# Reworking an antibody against a Nocardia repressor

The starting design was an antibody Fv set against the toluene efflux pump ttgABC operon repressor from Nocardia. Every structure and outcome here was computed, and none was measured in an assay. Numbering is sequential along each chain.

Target: MSENPPSTPRRDDSGTGPVGRAAVVAAVTEAAADLFAERGPAATSIRDIAERAGVNHGLVFRHLGAKDKLVGAVLSYLGEQSGALAAAGQLTATDPRLRRHLTVLARCILDGYPVGELQEQFPVVAMLIENLRPQMDSDRAAGLAVAHLAAFAMGWQLLEPFLRSAAGLRELTDAELRASIEAQAARMLRPDPTLP

Starting design: VH: EVQLLESGGRLVQPGGSLTLSCAASGFALSKVDMSWLRQAPGKGLEWVSGILYVLNLKYYAASVKGRFTISRDNSKNTLYLQMNSLTADDTAVYYCAKEVPSKEKGYSFDYWGQGTLVTVSS VL: DIQMTQSPSTLSASVGDRVNITCRASQSIRDRLAWYQQKPGKAPKFLMYKATNLETGVPSRFSGSGSGTEFTLTISSLQPDDFATYYCQHTFDLHWTFGQGTKVEIK

A model of the two together, with the target as the first chain:
């Protein structure tokens, strides 16, 4: 579980607190990401986000708009975070920050948000396809391989307690399961170039 | 100039442990896929373990799975191989190798270190 | 896993001879084959990629052919510098395997 960002105190009469649009947007986006991971966007009000971020709720609407635009902004932020970590070689398949990103994505989907239309860029997916494409026969084959990997990763993130119970894996340690997941993910990134 | 320098090979007792290091220069270790390979005296090449840089996915040959752990420290530009529960069958020269970054050349190993000898003997 | 089988295991030849080394894969690997040269006491040297393409700096007397399951490395006129062991490796998927090697000895 990632910790919430440091609270931004409410502005007092002396003008202390977050200054500038960028600082407010960052605080709000981070708070929204945590709340969406905890309860989903449908159960999260603009006021809830403003309280968590330590800003006035009017500033949330003013800078980020209605909830649909906020959901899109949060998904884009999480995608950029995951992409930057991956580009730096710092993202692992079990990283808590990736877990939060996938959880928010899933809750947004279940709450009926058109996440594929709201999120503009998919940096981790793009990086995986770029790495894989030269070994594959087509853009479609590379896309399918990465889509299979993404579905596999999301499935474990969202369904692990169920999968452990249903498949008789309750005795498996977290380390053993992680090693198994990582080994299978590596195979998915090096598939047969002709039959994805 | 790309260079790979392995170190840490020595004589160890059966059942012992050892960590090998591979210092990389001329490229960012965080942005390429890397492997450890080995060659027993008078024998052929055997792939041991690899790490895919995207998502840091680690994978192992069946003969070392559960005993060996590959890792890297991007701040030191160094690749590691932790070897536990060593047996005589693990006696070999160990190489670290870099995958070709050119996508047209496939998953070939274009640069190899000079190797470090691990001897497992009582 | 894909098995790579080289033949012959050892080959004796004279300077100037044409030398052929064969590599067979247990299933089609298309053109996903690399060749390496290893001299005694040295690390392997990357020689060829995708079955037929020479790596930069490799002498033109080396050539490669084949696809699918059968591959050949040819040295058109053997030189003293070519005494070495040669390995093929499939580059088809994650579980890379090498042939057992072909030692070329100068007669």
């Amino acid at each position: 579980m990632s910790e919430n960002p440091p609270s931004t105190p409410r502005r007092d009469d002396s003008g202390t607190g977050p200054v500038g649009r960028a600082a407010v947007v960052a605080a709000v986006t981070e708070a929204a990401a945590d709340l969406f991971a905890e309860r989903g966007p449908a159960a999260t009000s603009i006021r809830d986000i403003a309280e968590r971020a330590g800003v006035n709720h009017g500033l949330v609407f003013r800078h980020l708009g209605a909830k649909d635009k906020l959901v899109g902004a949060v998904l884009s932020y999480l995608g950029e975070q995951s992409g930057a970590l991956a580009a730096a070689g710092q993202l692992t398949a079990t990283d808590p920050r990736l877990r939060r990103h996938l959880t928010v994505l899933a809750r947004c989907i279940l709450d009926g948000y058109p996440v594929g239309e709201l999120q503009e860029q998919f940096p981790v997916v793009a990086m995986l396809i770029e790495n894989l494409r030269p070994q594959m026969d087509s853009d479609r084959a590379a896309g399918l391989a990465v889509a299979h990997l993404a579905a596999f990763a999301m499935g474990w993130q969202l369904l692990e307690p169920f999968l452990r119970s249903a498949a008789g894996l309750r005795e498996l340690t977290d380390a053993e399961l992680r090693a198994s997941i990582e080994a299978q993910a590596a195979r998915m990134l090096r598939p047969d170039p002709t039959l994805p | 100039e790309v260079q790979l320098l392995e170190s840490g090979g020595r004589l160890v007792q059966p059942g012992g442990s050892l960590t090998l290091s591979c210092a990389a220069s001329g490229f960012a270790l965080s942005k390429v896929d890397m492997s450890w390979l080995r060659q027993a005296p008078g024998k052929g090449l055997e792939w041991v373990s690899g790490i895919l840089y995207v998502l840091n996915l680690k994978y192992y040959a069946a003969s070392v799975k559960g005993r060996f752990t590959i890792s890297r420290d991007n701040s030191k530009n160094t690749l590691y191989l932790q070897m536990n529960s060593l047996t005589a069958d693990d006696t070999a020269v160990y190489y670290c190798a870099k995958e070709v970054p050119s996508k047209e050349k496939g998953y070939s190993f274009d640069y190899w270190g000079q190797g470090t000898l691990v001897t497992v003997s009582s | 896993d894909i098995q790579m089988t080289q033949s012959p295991s050892t080959l004796s030849a004279s300077v100037g001879d044409r030398v052929n080394i064969t590599c067979r894969a247990s299933q089609s690997i298309r053109d996903r084959l690399a060749w390496y040269q290893q001299k005694p006491g040295k690390a392997p040297k990357f020689l060829m990629y995708k079955a037929t393409n020479l790596e930069t700096g490799v002498p033109s007397r080396f050539s490669g052919s084949g696809s699918g399951t059968e591959f050949t490395l040819t040295i058109s006129s053997l030189q003293p510098d070519d005494f070495a062991t040669y390995y093929c490796q499939h580059t088809f998927d994650l579980h890379w395997t090498f042939g057992q090697g072909t030692k070329v000895e100068i007669k």

The heavy-chain H2 loop lay between the target's Gly89–Ala93 loop and the helix carrying Ala186 and Leu189. Heavy-chain Asp33 and Glu99 both formed salt bridges with target Arg190, while the H3 loop reached target Pro134 and Gln135. Light-chain Leu94 rested against target Ala186, Arg187 and Arg190.

## Round 1: heavy-chain L52F, light-chain L94I

The predicted affinity class for L52F with L94I was severely compromised. Heavy-chain Leu52 had touched target Ala186 and Leu189, and light-chain Leu94 the adjoining patch. The variant had no reliable pose, so a poor fit of the larger ring or the rebranched side chain is only a guess.

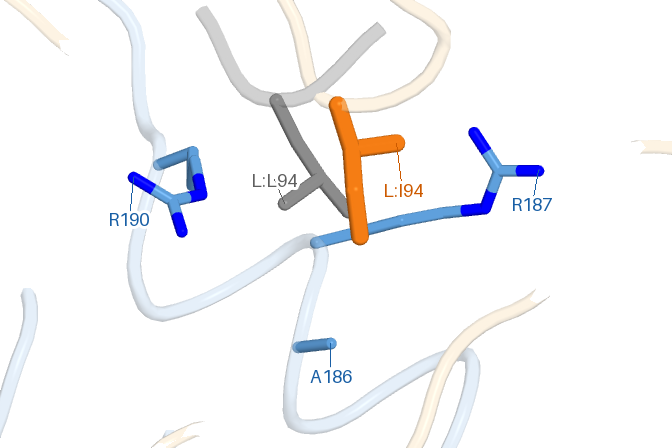
Light-chain L94I beside target Ala186, Arg187 and Arg190, with the old side chain gray, the new one orange and target residues blue. Throughout, dashed lines are the polar contacts of just the one model drawn; some don't hold up in repeat predictions, and the text doesn't count them.

## Round 2: heavy-chain G106D, light-chain L94A

G106D with L94A was predicted to weaken binding greatly. Heavy-chain Gly106 had only grazed target Gln135, and aspartate added bulk and charge there. Alanine removed most of the light-chain side chain that had covered target Ala186, Arg187 and Arg190. With no dependable pose, neither could be singled out.

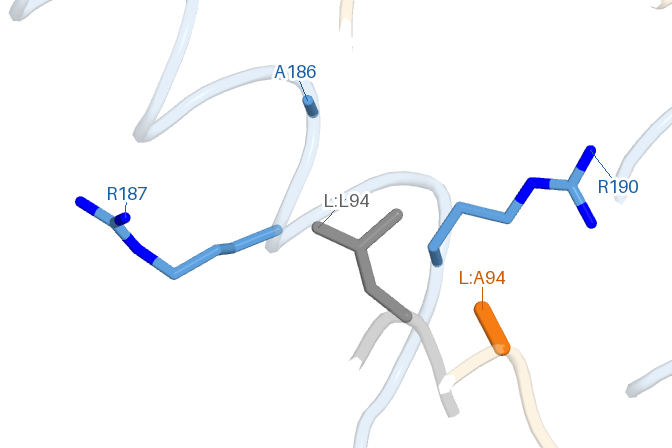
Light-chain L94A with target Ala186, Arg187 and Arg190.

## Round 3: heavy-chain D33Y and G106Q

Upon D33Y and G106Q, the complex was expected to form less readily. Heavy-chain Gln106 gained a hydrogen bond to target Gln135, but Tyr33 merely leaned on target Arg190, where aspartate had paired with its charge. The pose shifted, and heavy-chain Asn74 lost its bond to the target's Gly89 backbone. The missing salt bridge may have outweighed the gain.

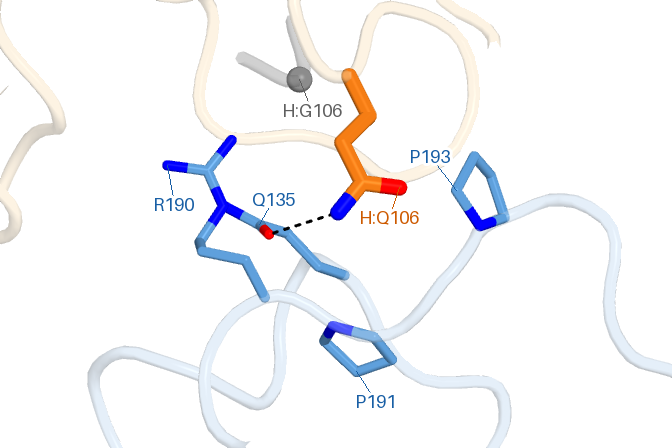
Heavy-chain G106Q with target Gln135, Arg190, Pro191 and Pro193.

## Round 4: heavy-chain L55G and L57F

Predicted affinity for the L55G and L57F variant went down sharply, and no trustworthy pose emerged. Heavy-chain Leu55 had touched target Leu91 and made a backbone hydrogen bond with Ala93, while Leu57 lay on target Glu182, Ala185 and Ala186. Glycine may have loosened the loop, or phenylalanine crowded the helix.

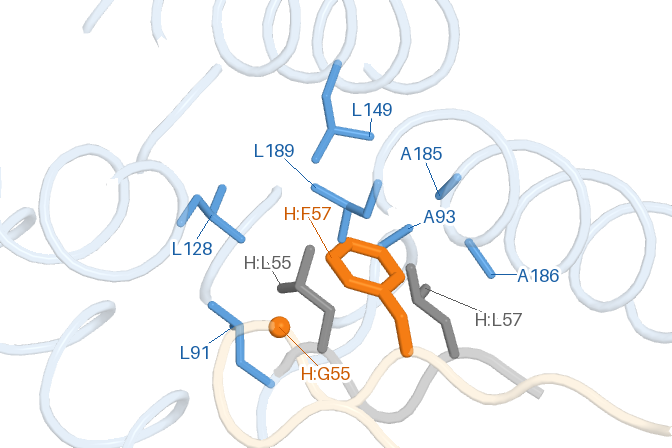
Heavy-chain L55G and L57F near target Leu91, Ala93, Ala185 and Ala186.

## Round 5: heavy-chain S30R and G106Q

S30R with G106Q fell into a much poorer class of predicted affinity. Heavy-chain Ser30 had just brushed target Ala88 and Gly89, as Gly106 had Gln135. Both substitutions put long side chains where small ones had sat, but the variant's placement was too uncertain to confirm crowding.

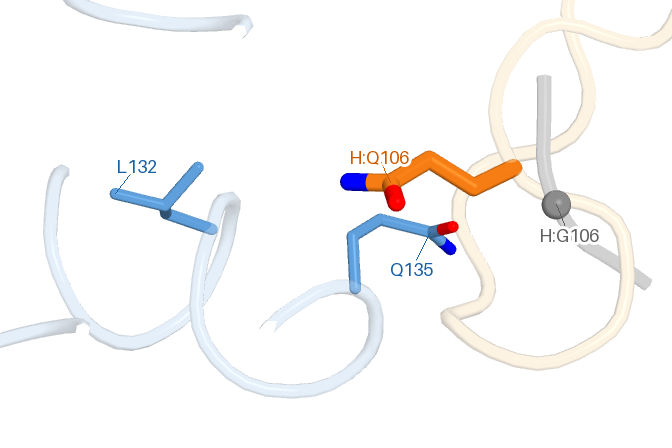
Heavy-chain G106Q, laid onto the earlier design's pose, with target Leu132 and Gln135.

## Round 6: heavy-chain Y59Q, light-chain R32Y

In the computation, Y59Q with R32Y weakened binding drastically. The pair removed the heavy-chain ring resting on target Ala186 and the light-chain arginine that bonded to the target's Gln135 backbone. No credible pose remained to show what the replacements did.

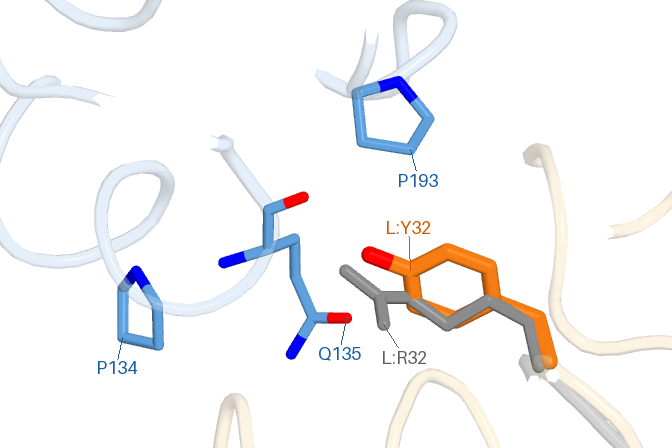
Light-chain R32Y, laid onto the earlier design's pose, with target Pro134, Gln135 and Pro193.

## Round 7: light-chain R30K and L94F

With R30K and L94F, the modelled complex formed far less readily. Light-chain Lys30 kept arginine's salt bridge to target Asp137 but no longer touched Thr194. Phe94 left target Ala186 and Arg187 for Pro191 and Asp192, retaining Arg190. The pose moved, and heavy-chain Leu52 came off target Ala186, suggesting that the ring did not fit leucine's place.

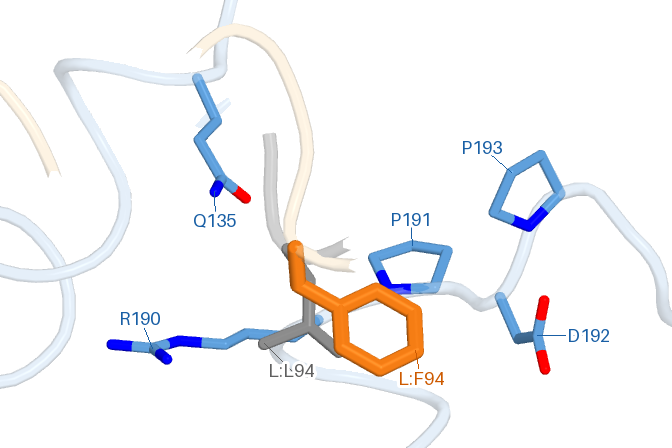
Light-chain L94F, with the old binder laid onto the new pose, near target Arg190, Pro191 and Asp192.

## Round 8: light-chain R30V and H95F

Predicted affinity for the R30V and H95F variant stayed about the same. Light-chain Val30 gave up the salt bridge to target Asp137 and only skimmed Thr194, while Phe95 lay against target Arg187 as histidine had. Heavy-chain Lys103 picked up Asp137, perhaps compensating. The starting design remained the running best.

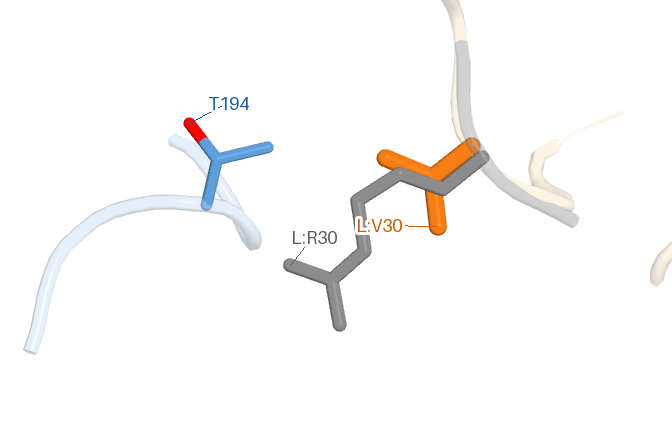
Light-chain R30V, with the old binder laid onto the new pose, beside target Thr194.

## Round 9: heavy-chain V54I and N56Q

The predicted affinity class for V54I with N56Q was improved, making this the running best. Heavy-chain Ile54 kept valine's contacts with target Met127 and Leu128 and also reached Asn131. Gln56 stayed on target Thr92, but its hydrogen bond moved from the Leu91 backbone to that of Gly89. The heavy-chain Lys58 backbone also gained a bond to target Glu182.

Each substitution added one carbon while preserving its chemistry. That extra reach may have seated the loop more snugly, though neither was tested alone.

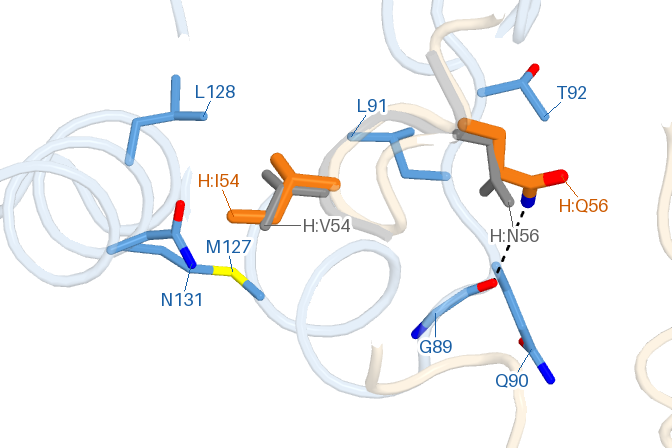
Heavy-chain N56Q and V54I with target Gly89, Leu91, Thr92, Met127, Leu128 and Asn131.

## Round 10: heavy-chain V32Y and V100P

V32Y with V100P was predicted to leave binding essentially unchanged. Neither position made steady contact with the target before or after, which probably explains the tolerance. Heavy-chain Tyr53 slipped off target Met127, and the pair was not carried forward.

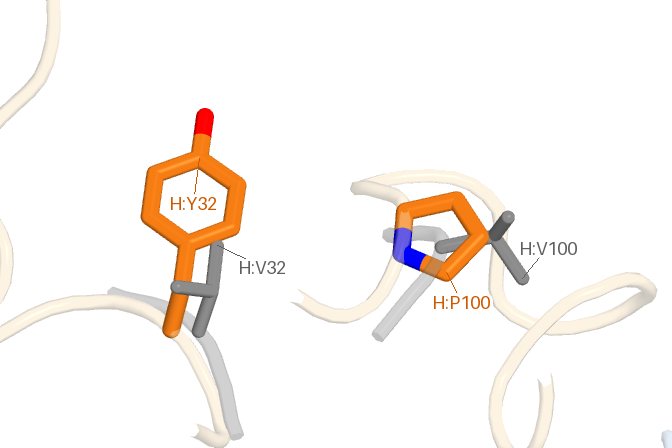
Heavy-chain V32Y and V100P, with no target residue close enough to be drawn.

## Round 11: heavy-chain D33V and L57I

Upon D33V and L57I, the complex was expected to form much less readily. Heavy-chain Ile57 kept leucine's contacts and added target Leu189, but Val33 lost the salt bridge and scarcely reached target Arg190. As in round 3, removing this aspartate coincided with a shifted pose, suggesting that its charge helped anchor the antibody.

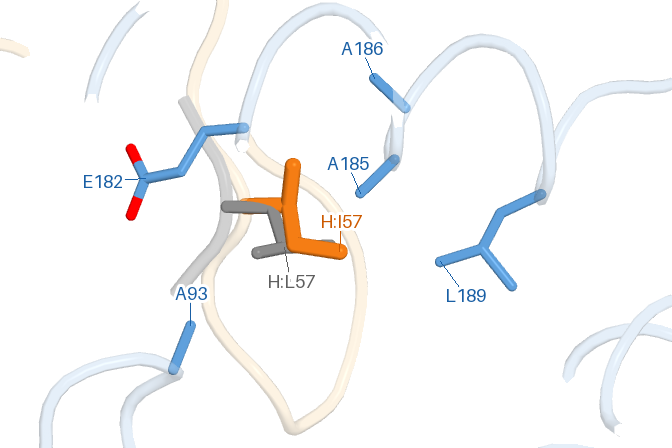
Heavy-chain L57I with target Glu182, Ala185, Ala186 and Leu189.

## Round 12: heavy-chain Q56W and Y107I

Predicted affinity for the Q56W and Y107I variant went down. Heavy-chain Trp56 still bonded to the target's Gly89 backbone and touched Thr92, and Ile107 met target Gln135 and Arg190 as tyrosine had. The heavy-chain Lys58 bond to target Glu182 disappeared, but otherwise the contacts explained little.

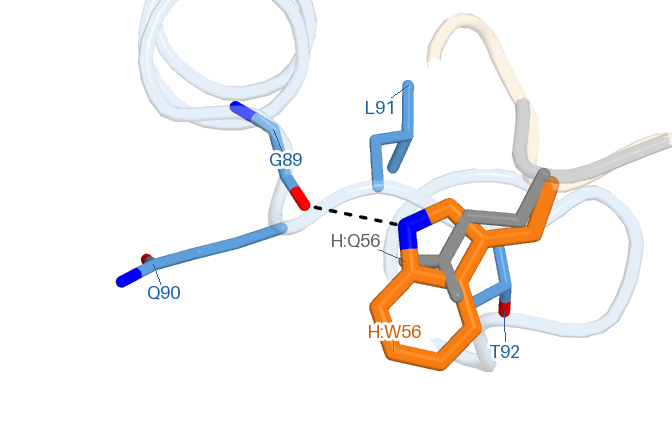
Heavy-chain Q56W with target Gly89, Gln90, Leu91 and Thr92.

## Round 13: heavy-chain Y107N, light-chain H95F

Y107N with H95F moved into a better class of predicted affinity and became the running best. Heavy-chain Asn107 traded tyrosine's packing against target Gln135 and Arg190 for a hydrogen bond to Gln135, a natural pairing of two amides. Light-chain His95, hydrogen-bonded to target Arg187 in the previous running best, gave way to a phenylalanine that lay against it.

Heavy-chain Tyr53 also bonded to the target's Asn131 backbone, and Ile54 left target Met127 and reached Leu189. H95F had been part of a neutral pair in round 8, but in a different background, so the credit could not be assigned.

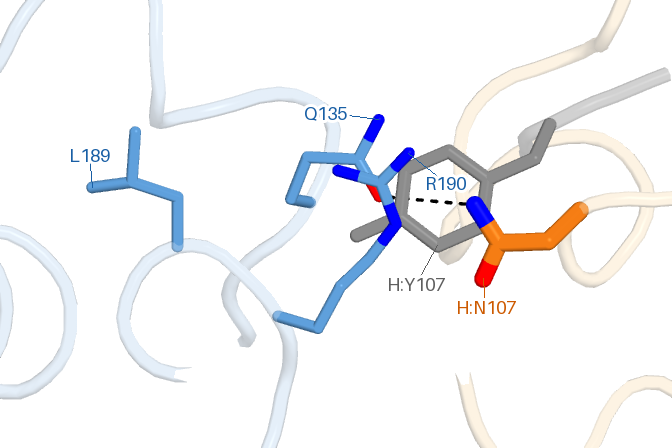
Heavy-chain Y107N with target Gln135, Leu189 and Arg190.

## Round 14: heavy-chain L52M and E104D

L52M with E104D was predicted to weaken binding. Heavy-chain Met52 kept leucine's contacts with target Ala186 and Leu189, and position 104 had no steady partner either way. However, heavy-chain Pro101 lost target Pro134 and Ser102 lost Gln135, hinting at an indirect disturbance of the H3 loop.

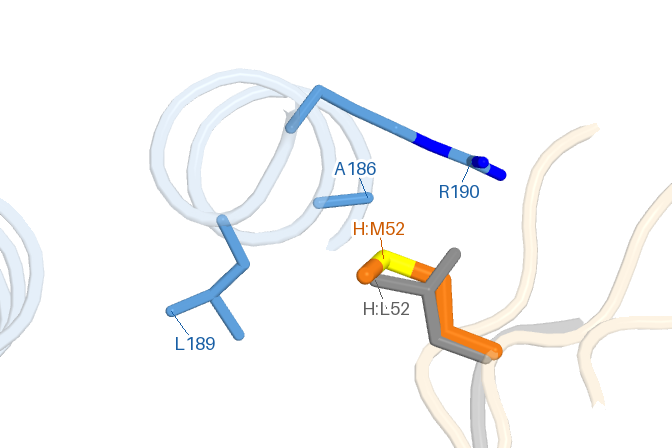
Heavy-chain L52M with target Ala186, Leu189 and Arg190.

## Round 15: heavy-chain L52M and P101R

With L52M and P101R, the modelled complex formed about as readily, and the running best stood. Heavy-chain Met52 again covered target Ala186 and Leu189. Arg101 exchanged proline's contact with target Pro134 for a hydrogen bond to the Asn131 backbone. That bond may have offset heavy-chain Ser102 again losing target Gln135, or methionine may simply have been tolerated.

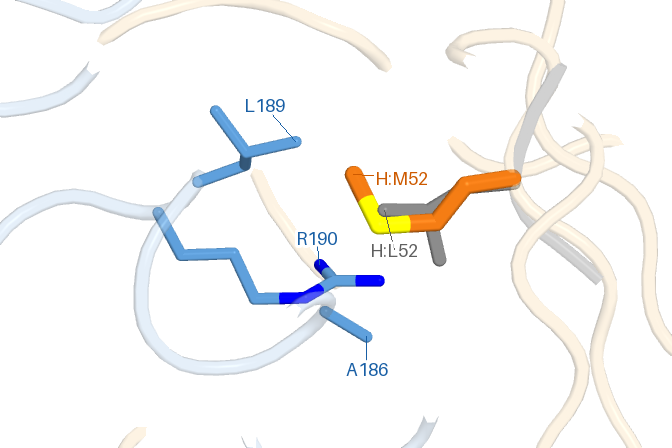
Heavy-chain L52M beside target Ala186, Leu189 and Arg190.

## The resulting design

The overall best came from round 13, carrying heavy-chain V54I, N56Q and Y107N and light-chain H95F. It was predicted to bind better than the start, with moderate confidence in its interface.

Final design: VH: EVQLLESGGRLVQPGGSLTLSCAASGFALSKVDMSWLRQAPGKGLEWVSGILYILQLKYYAASVKGRFTISRDNSKNTLYLQMNSLTADDTAVYYCAKEVPSKEKGNSFDYWGQGTLVTVSS VL: DIQMTQSPSTLSASVGDRVNITCRASQSIRDRLAWYQQKPGKAPKFLMYKATNLETGVPSRFSGSGSGTEFTLTISSLQPDDFATYYCQHTFDLFWTFGQGTKVEIK

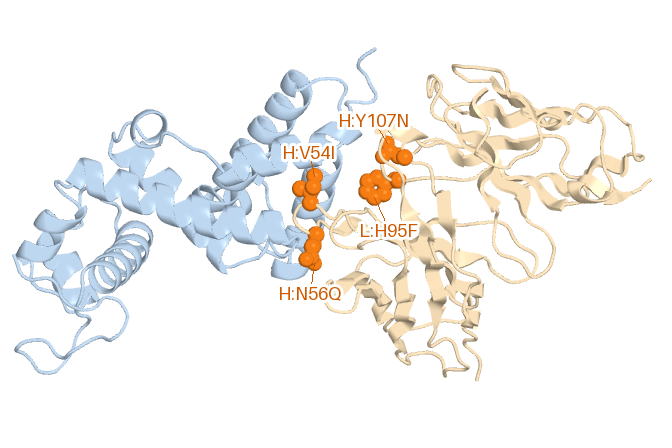
The whole final complex, with the target pale blue, the binder pale orange and side chains that differ from the start as orange spheres.

## What this target wants

Because substitutions came in pairs, these preferences are inferences. The predictions favored acidic partners for target Arg190 at heavy-chain 33 and 99, although only the first was varied. Along the target's Ala186–Leu189 stretch, they favored leucine at heavy-chain 52 and 57 and light-chain 94, with methionine possibly acceptable at 52.

The favored design also placed heavy-chain Leu55 and Gln56 against the target's Leu91–Ala93 loop, Ile54 against target Asn131, Leu132 and Leu189, and a small amide at 107 beside target Gln135. A ring at light-chain 95 suited target Arg187.

The predictions argued against removing the charge at heavy-chain 33, enlarging heavy-chain Gly106, replacing light-chain Leu94, or putting aromatic rings in place of the leucines along the helix. What they favored instead was modest extra reach in H2 and a polar partner for target Gln135, with both heavy-chain salt bridges to target Arg190 intact.